Substitutions in a minibinder against trafficking protein particle complex subunit 2-like protein

An isoleucine in a loop, offering both a nonpolar side chain and a backbone open to hydrogen bonding, marked the binding site on the target, trafficking protein particle complex subunit 2-like protein from Neocallimastigaceae. The binder was a helical protein of 92 residues. All structures and outcomes were computed, and none was checked by experiment.

Target sequence: MSLTAALNTLTKISCVAIIGKMNNPMFIKNYSNEVDELKFHYLANISCDLIEAKINQTKYNDSYLGLLYIMEDLAVYGYLTNTKMKIIIILTISINPVKDMEMKQIFKKVHGVYSNLISNPFYDPDSRNTITSTSFIKGVDKIVNTSFQNDVSYS

Starting binder: SIEEEMKEALEELAKIFGEYPDKIPEDHRKIFADIAEDAKKTGDYAKALIKVQRLIVAQGKSPDYLEKQASEALKKGEFKKFVELIEEMILQ

Co-folded model of the target and the binder:
């Protein structure tokens, strides 16, 4: 990647994954046109190990775990809920920095959409292993589509 | 050449990462090692410098003005200034 091409790359969410307490994938959605879906499944799987390692190394009382790994053009961020559900958000790498507060807010929004889903008394408990709710998917899509909208190319 | 300047900047960053092991978490030191190895294999030093910036910003210890200055230095191709700013961010 040339420096000029790097200056024109914008930050965006490439993948959102939700992994249950038993390390079961509940939701993995690819928002990239260029990255193979199997790669995001791989990154989600190794993220579980990285989350466990980070928790064991520190006395964590914050759900936000921050940057877990950088691979190729992707930065992987982690979040652990109090129920031990893992949320993984994968970003494209861009020259514009991403603030911790901004990432924390995105994770809290995604967790909020999930919390709304499971608080619905008509939600089927058996579907909690794989999330197929259209309202949940649309909620995550909206978060993805509205994040990082203020990034600009260098000129 | 600009490519040689970026390579030299990454080499200076490697020295800085080795100088302050107590300032950089072990998992971030491993991520840096992967960034440096990838740069050697691909020759893409611009991407490597961008990844180092992401790594240090993710530590969450740096004031916003330093993060902005480092980003601007990288955008302007001021690689020596960028390295100095990254070192200052590590020392926070």
């Amino acid at each position: 990647m040339s420096l000029t091409a790097a200056l024109n790359t914008l930050t965006k969410i490439s993948c959102v994954a939700i992994i249950g307490k038993m390390n079961n994938p509940m939701f993995i959605k690819n928002y990239s046109n260029e990255v193979d879906e199997l790669k995001f499944h791989y990154l989600a799987n190794i993220s579980c190990d990285l989350i466990e390692a980070k928790i064991n190394q520190t006395k964590y009382n914050d759900s936000y775990l921050g940057l877990l790994y950088i691979m190729e053009d992707l930065a992987v961020y982690g979040y652990l809920t109090n129920t031990k559900m893992k949320i993984i958000i994968i970003l494209t790498i861009s020259i514009n920095p991403v603030k911790d507060m901004e990432m924390k807010q995105i994770f809290k929004k995604v967790h909020g959409v999930y919390s709304n889903l499971i608080s619905n008394p008509f939600y089927d408990p058996d579907s909690r292993n794989t999330i197929t709710s259209t309202s949940f998917i649309k909620g995550v899509d909206k978060i993805v589509n509205t994040s990082f909208q203020n990034d600009v190319s260098y000129s | 050449s600009i490519e040689e300047e970026m390579k030299e900047a990454l080499e200076e960053l490697a020295k800085i990462f080795g100088e302050y092991p107590d300032k950089i978490p072990e998992d971030h030191r491993k991520i840096f090692a992967d960034i440096a190895e990838d740069a050697k294999k691909t020759g893409d030093y611009a991407k490597a410098l961008i990844k180092v910036q992401r790594l240090i910003v993710a530590q969450g210890k740096s004031p916003d003005y330093l993060e902005k200055q480092a980003s601007e230095a990288l955008k302007k191709g001021e690689f020596k200034k960028f390295v100095e700013l990254i070192e200052e961010m590590i020392l926070q």

Binder helices 3 and 4 met the target loop around Ile95, while helices 2 and 3 met the target strand carrying Ile70. Each design was made from and compared with the parent sequence, the best one up to that point. Residues below belong to the binder unless assigned to the target.

(1) Lys51Arg in helix 3 was combined with Glu67Asp, Leu74Phe and Lys76Ala in helix 4. Lys51 had rested on target Ile70 and hydrogen-bonded to the backbone of target Glu72. Glu67 had paired with target Lys99, Leu74 had touched target Ile95, and Lys76 had lacked a regular partner. The design ranked far lower and could not be placed reliably on the target, leaving the responsible substitution unknown.

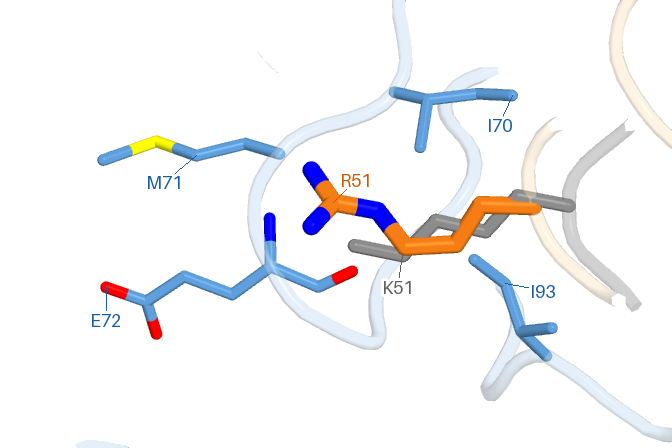
Lys51Arg near target Ile70, Met71 and Glu72, with the old side chain gray, the new one orange and target residues blue. Each close-up shows one of several predicted models, with close polar atoms joined by dashes; the description keeps to bonds found in a majority of the models.

(2) Lys51Phe alone replaced the lysine that met target Ile70 and Glu72. Predicted binding was reduced, and the binding geometry became uncertain. A rigid aromatic ring may have fitted poorly beside the polar target backbone.

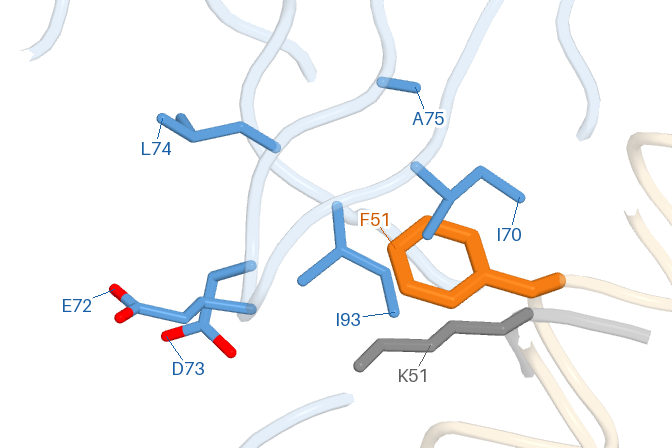
Lys51Phe beside target Ile70, Glu72 and Asp73.

(3) Gln53Trp changed a helix 3 residue that had hydrogen-bonded to the backbone of target Ile95. This design came out behind in the prediction, with no dependable model of the complex. The indole was possibly too bulky to lie against the loop.

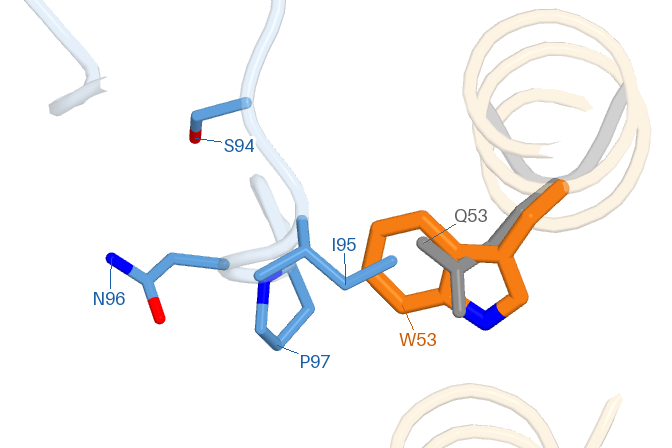
Gln53Trp beside the target loop from Ser94 to Pro97.

(4) Ala58Arg lengthened a helix 3 side chain that had sat against target Leu67. The substitution was predicted to be strongly deleterious. No clear binding mode remained, suggesting that a long, charged residue did not suit this close nonpolar contact.

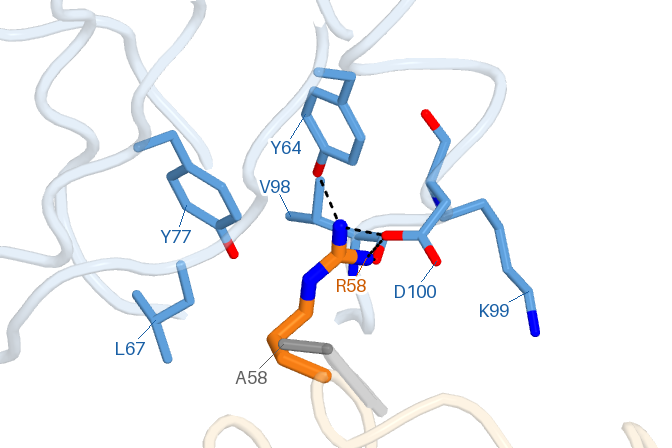
Ala58Arg among target Leu67, Tyr77, Val98 and Lys99.

(5) Ile50Tyr, Glu67Pro, Glu72Phe and Lys75Phe were made together. Ile50, in helix 3, had contacted target Ala6 and Ile95. In helix 4, Glu67 had formed a salt bridge with target Lys99, Glu72 had made no lasting contact, and Lys75 had lain against target Leu7, Ile95 and Tyr154 while hydrogen-bonding to target Asn96. Predicted binding was greatly reduced, and the interface was undefined. Proline within a helix and crowding by the rings were both plausible causes.

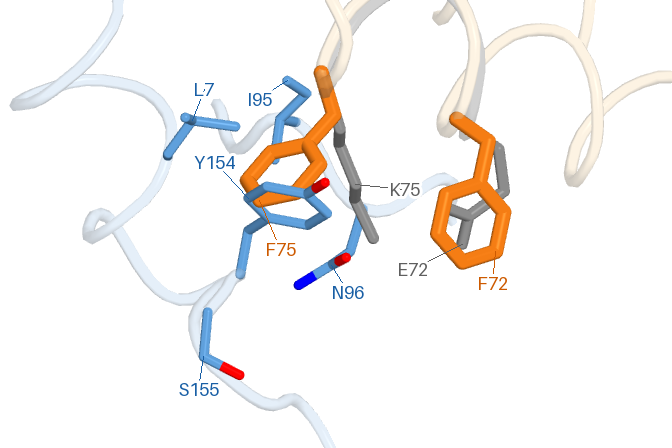
Lys75Phe and Glu72Phe, laid onto the parent pose, near target Leu7, Ile95, Asn96 and Tyr154.

(6) Phe79Leu trimmed a helix 5 residue that had touched target Leu3. It was predicted to be neutral and was not retained. Leu79 made no persistent contact, and the hydrogen bond from Arg54 to target Tyr77 also disappeared, so neither interaction seemed essential in this background.

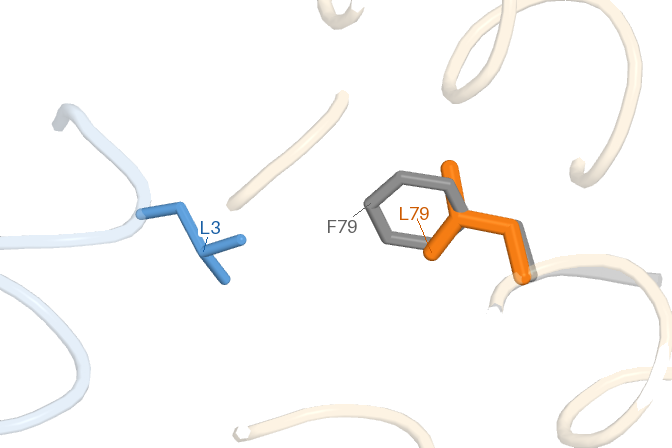
Phe79Leu near target Leu3.

(7) His28Asn in helix 2 accompanied Lys51Tyr, Gln53Phe and Ala58Phe. His28 had only grazed target Leu67, on which Ala58 rested; Lys51 had engaged target Ile70 and Glu72, and Gln53 the backbone of target Ile95. The combination came out far behind in the prediction, without a settled orientation. The rings may have overfilled the face of helix 3, although none was tested separately.

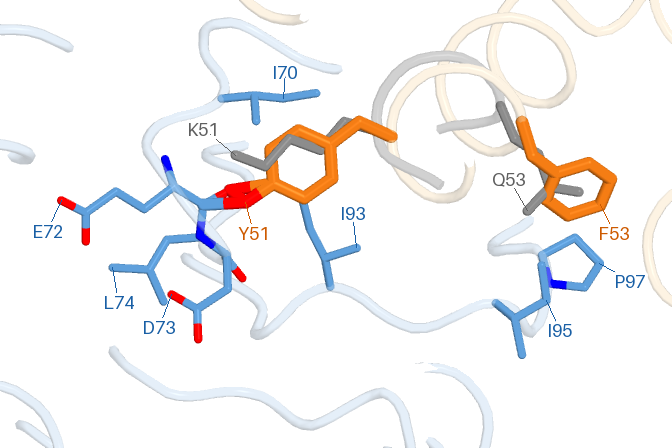
Lys51Tyr and Gln53Phe with target Ile70, Glu72, Ile95 and Pro97.

(8) Lys75Trp alone replaced the lysine that met target Leu7, Ile95, Asn96 and Tyr154. It was expected to reduce affinity sharply, and no trustworthy complex emerged. Lysine probably suited this spot because its slender chain could follow nonpolar residues while its amine reached target Asn96.

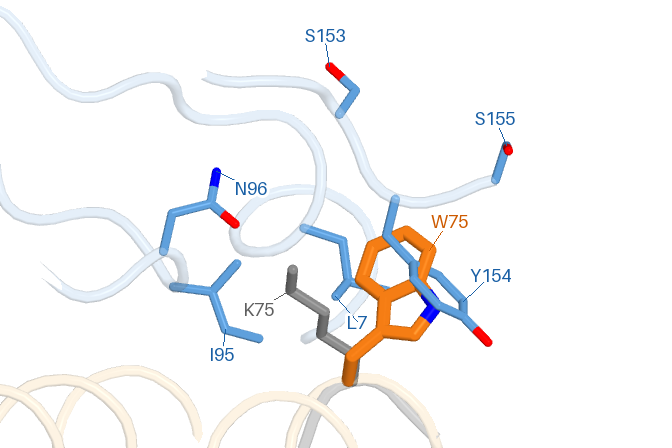
Lys75Trp, laid onto the parent pose, with target Leu7, Ile95, Asn96 and Tyr154.

(9) Arg54Gln altered a helix 3 residue that had contacted target Ile70 and Val98 and hydrogen-bonded to target Tyr77 and the backbone of target Ser94. Predicted binding was greatly improved, and this became the parent sequence. Gln54 kept the bond to target Tyr77, lay against target Pro97 and Val98, and hydrogen-bonded to the latter's backbone. Gln53 also reached target Pro97, while Lys47 lost its salt bridge to target Asp73. The shorter, neutral amide apparently let helix 3 fit the loop more closely.

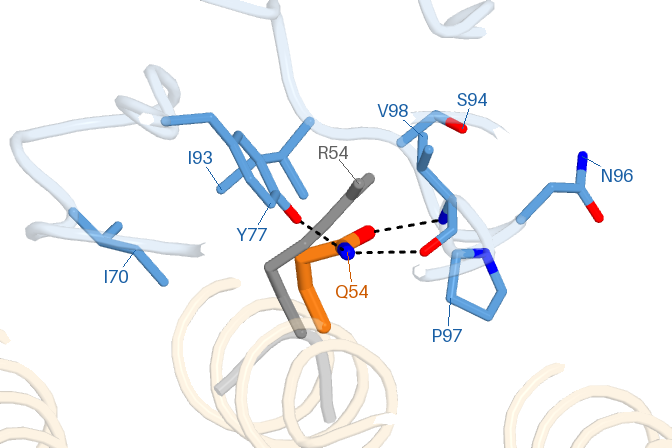
Arg54Gln among target Tyr77, Ser94, Pro97 and Val98.

(10) Ala46Leu enlarged a helix 3 residue that had only brushed target Met1, Ser2 and Leu3. The design ranked higher and was carried forward. Leu46 settled against target Leu3, and Gln54 gained contact with target Ile93. Leucine likely filled nonpolar space that alanine had left open.

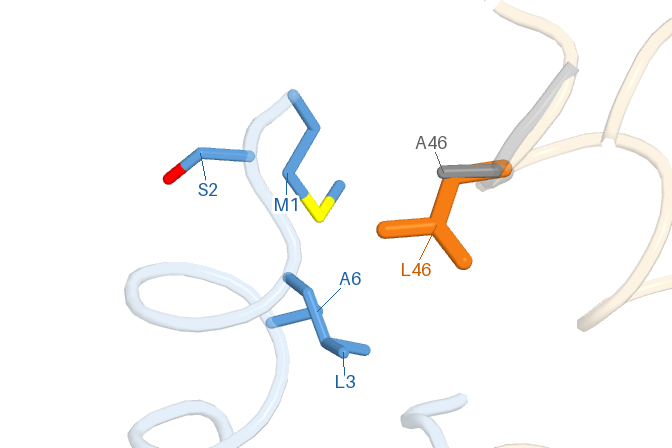
Ala46Leu beside target Met1, Ser2, Leu3 and Ala6.

(11) Asp27Asn and Ile31Trp in helix 2 were joined by Leu55Asn in helix 3 and Lys75Phe. Asp27 had formed a salt bridge with target Lys54, Ile31 had covered target Leu67, Tyr69 and Ile70, and Leu55 had skimmed target Leu67. Lys75 had met target Leu7, Ile95 and Asn96. The set was predicted to be highly deleterious, and its contacts could not be assigned. An aromatic residue at position 75 was again a suspect, but was not isolated here.

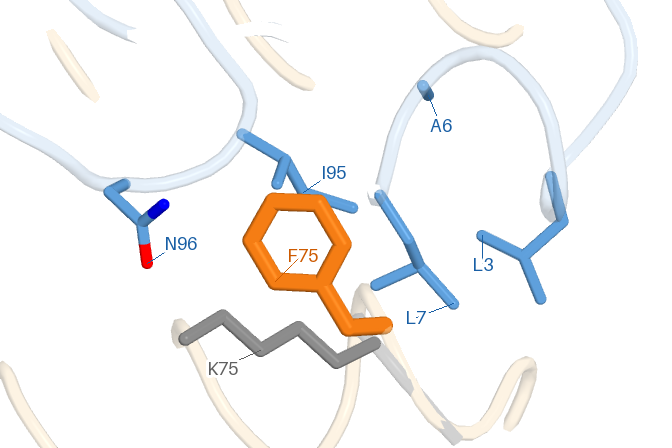
Lys75Phe, laid onto the parent pose, near target Leu7, Ile95 and Asn96.

(12) Lys40Glu, Lys51Gln, Gln53Leu and Glu67Ile were introduced together. Lys40, in helix 2, had lacked a stable target partner, and Lys51 had engaged target Ile70 and Glu72. Gln53 had met target Pro97 and the backbone of target Ile95, while Glu67 now scarcely reached target Lys99. The design came out ahead in the prediction and became the parent sequence. Glu40 remained unengaged, and Gln51 preserved the contact with target Ile70 and the backbone bond to target Glu72. Leu53 gave up its hydrogen bond but stayed on target Pro97, and Ile67 contacted target Pro97 and Lys99. Ser71 gained hydrogen bonds to target Asn96 and the backbone of target Ile95, and Lys47 reached target Glu72. A more hydrophobic surround for the proline may have helped, though no single substitution could be credited.

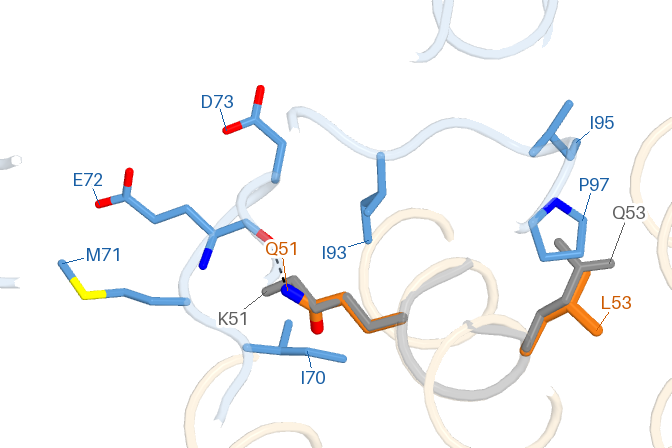
Lys51Gln and Gln53Leu with target Ile70, Glu72, Ile95 and Pro97.

(13) Leu74Ala shortened a helix 4 side chain that had leaned on target Ile95. Predicted binding was unchanged, and the parent sequence was kept. Ala74 still touched the isoleucine, suggesting that the extra bulk added little.

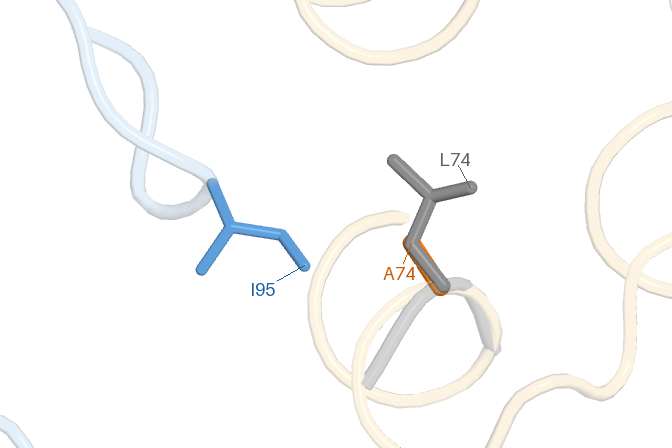
Leu74Ala next to target Ile95.

(14) Leu46Ala, Lys47Tyr, Gln54Trp and Lys75Trp were combined. Leu46 had touched target Met1 and Leu3, and Lys47 target Met1 and Glu72. Gln54 had engaged target Tyr77, Ile93, Pro97 and Val98, and Lys75 target Leu7, Ile95 and Asn96. This design ranked far lower and yielded no credible arrangement. Leu46Ala undid an earlier gain and Lys75Trp had been unfavorable alone, so the effects of the other substitutions could not be judged.

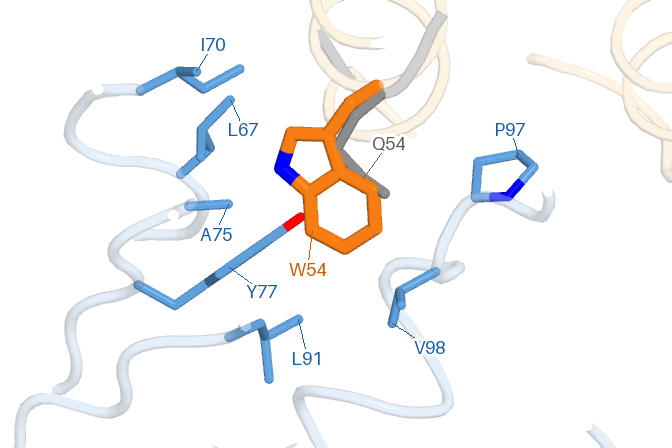
Gln54Trp, laid onto the parent pose, among target Ile70, Tyr77, Pro97 and Val98.

(15) Ser71Thr added a methyl group to the helix 4 residue that hydrogen-bonded to target Asn96 and the backbone of target Ile95. Expected affinity was about the same, and serine was retained. Thr71 exchanged those bonds for contact with target Pro97, which Ile67 no longer touched, while Leu46 reached target Ser2. Gains and losses may have cancelled.

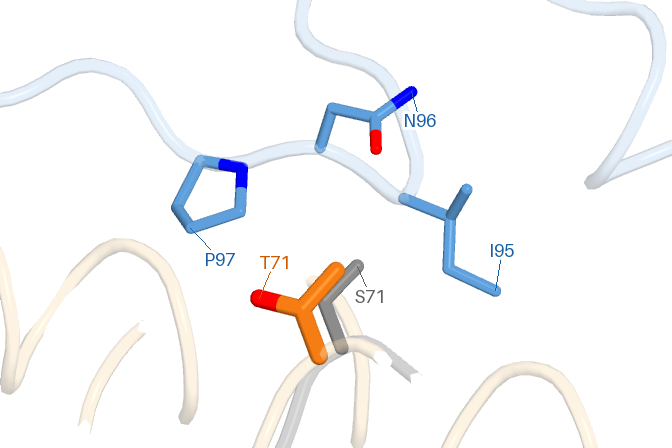
Ser71Thr beside target Ile95, Asn96 and Pro97.

Design 12 was the best overall, carrying Lys40Glu, Ala46Leu, Lys51Gln, Gln53Leu, Arg54Gln and Glu67Ile. It ranked far higher than the starting binder, and its interface was modelled with confidence.

Final binder: SIEEEMKEALEELAKIFGEYPDKIPEDHRKIFADIAEDAEKTGDYLKALIQVLQLIVAQGKSPDYLIKQASEALKKGEFKKFVELIEEMILQ

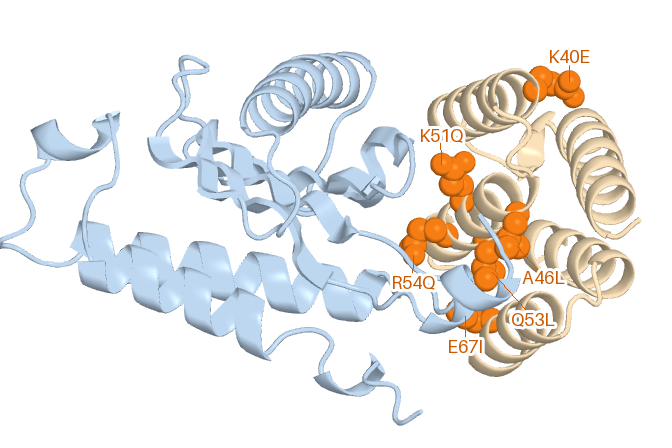
The final complex, with the target pale blue, the binder pale orange and side chains that differ from the start as orange spheres.

The predictions favored a close fit to the target loop from Ile93 to Lys99. The clearest preferences were glutamine at position 54, bonding to target Tyr77 and the loop backbone, and leucine at 46, against target Leu3. Aliphatic residues at 53 and 67 around target Pro97, with glutamine at 51, were favored as part of a group. Alanine suited 58 and lysine suited 75, whereas 71 tolerated threonine and 74 and 79 accepted smaller nonpolar residues. Asp27, Ile31 and Ile50 supplied further contacts but were never varied alone. The predictions argued against aromatic rings at 51, 53 and 75, and against arginine at 54 or 58.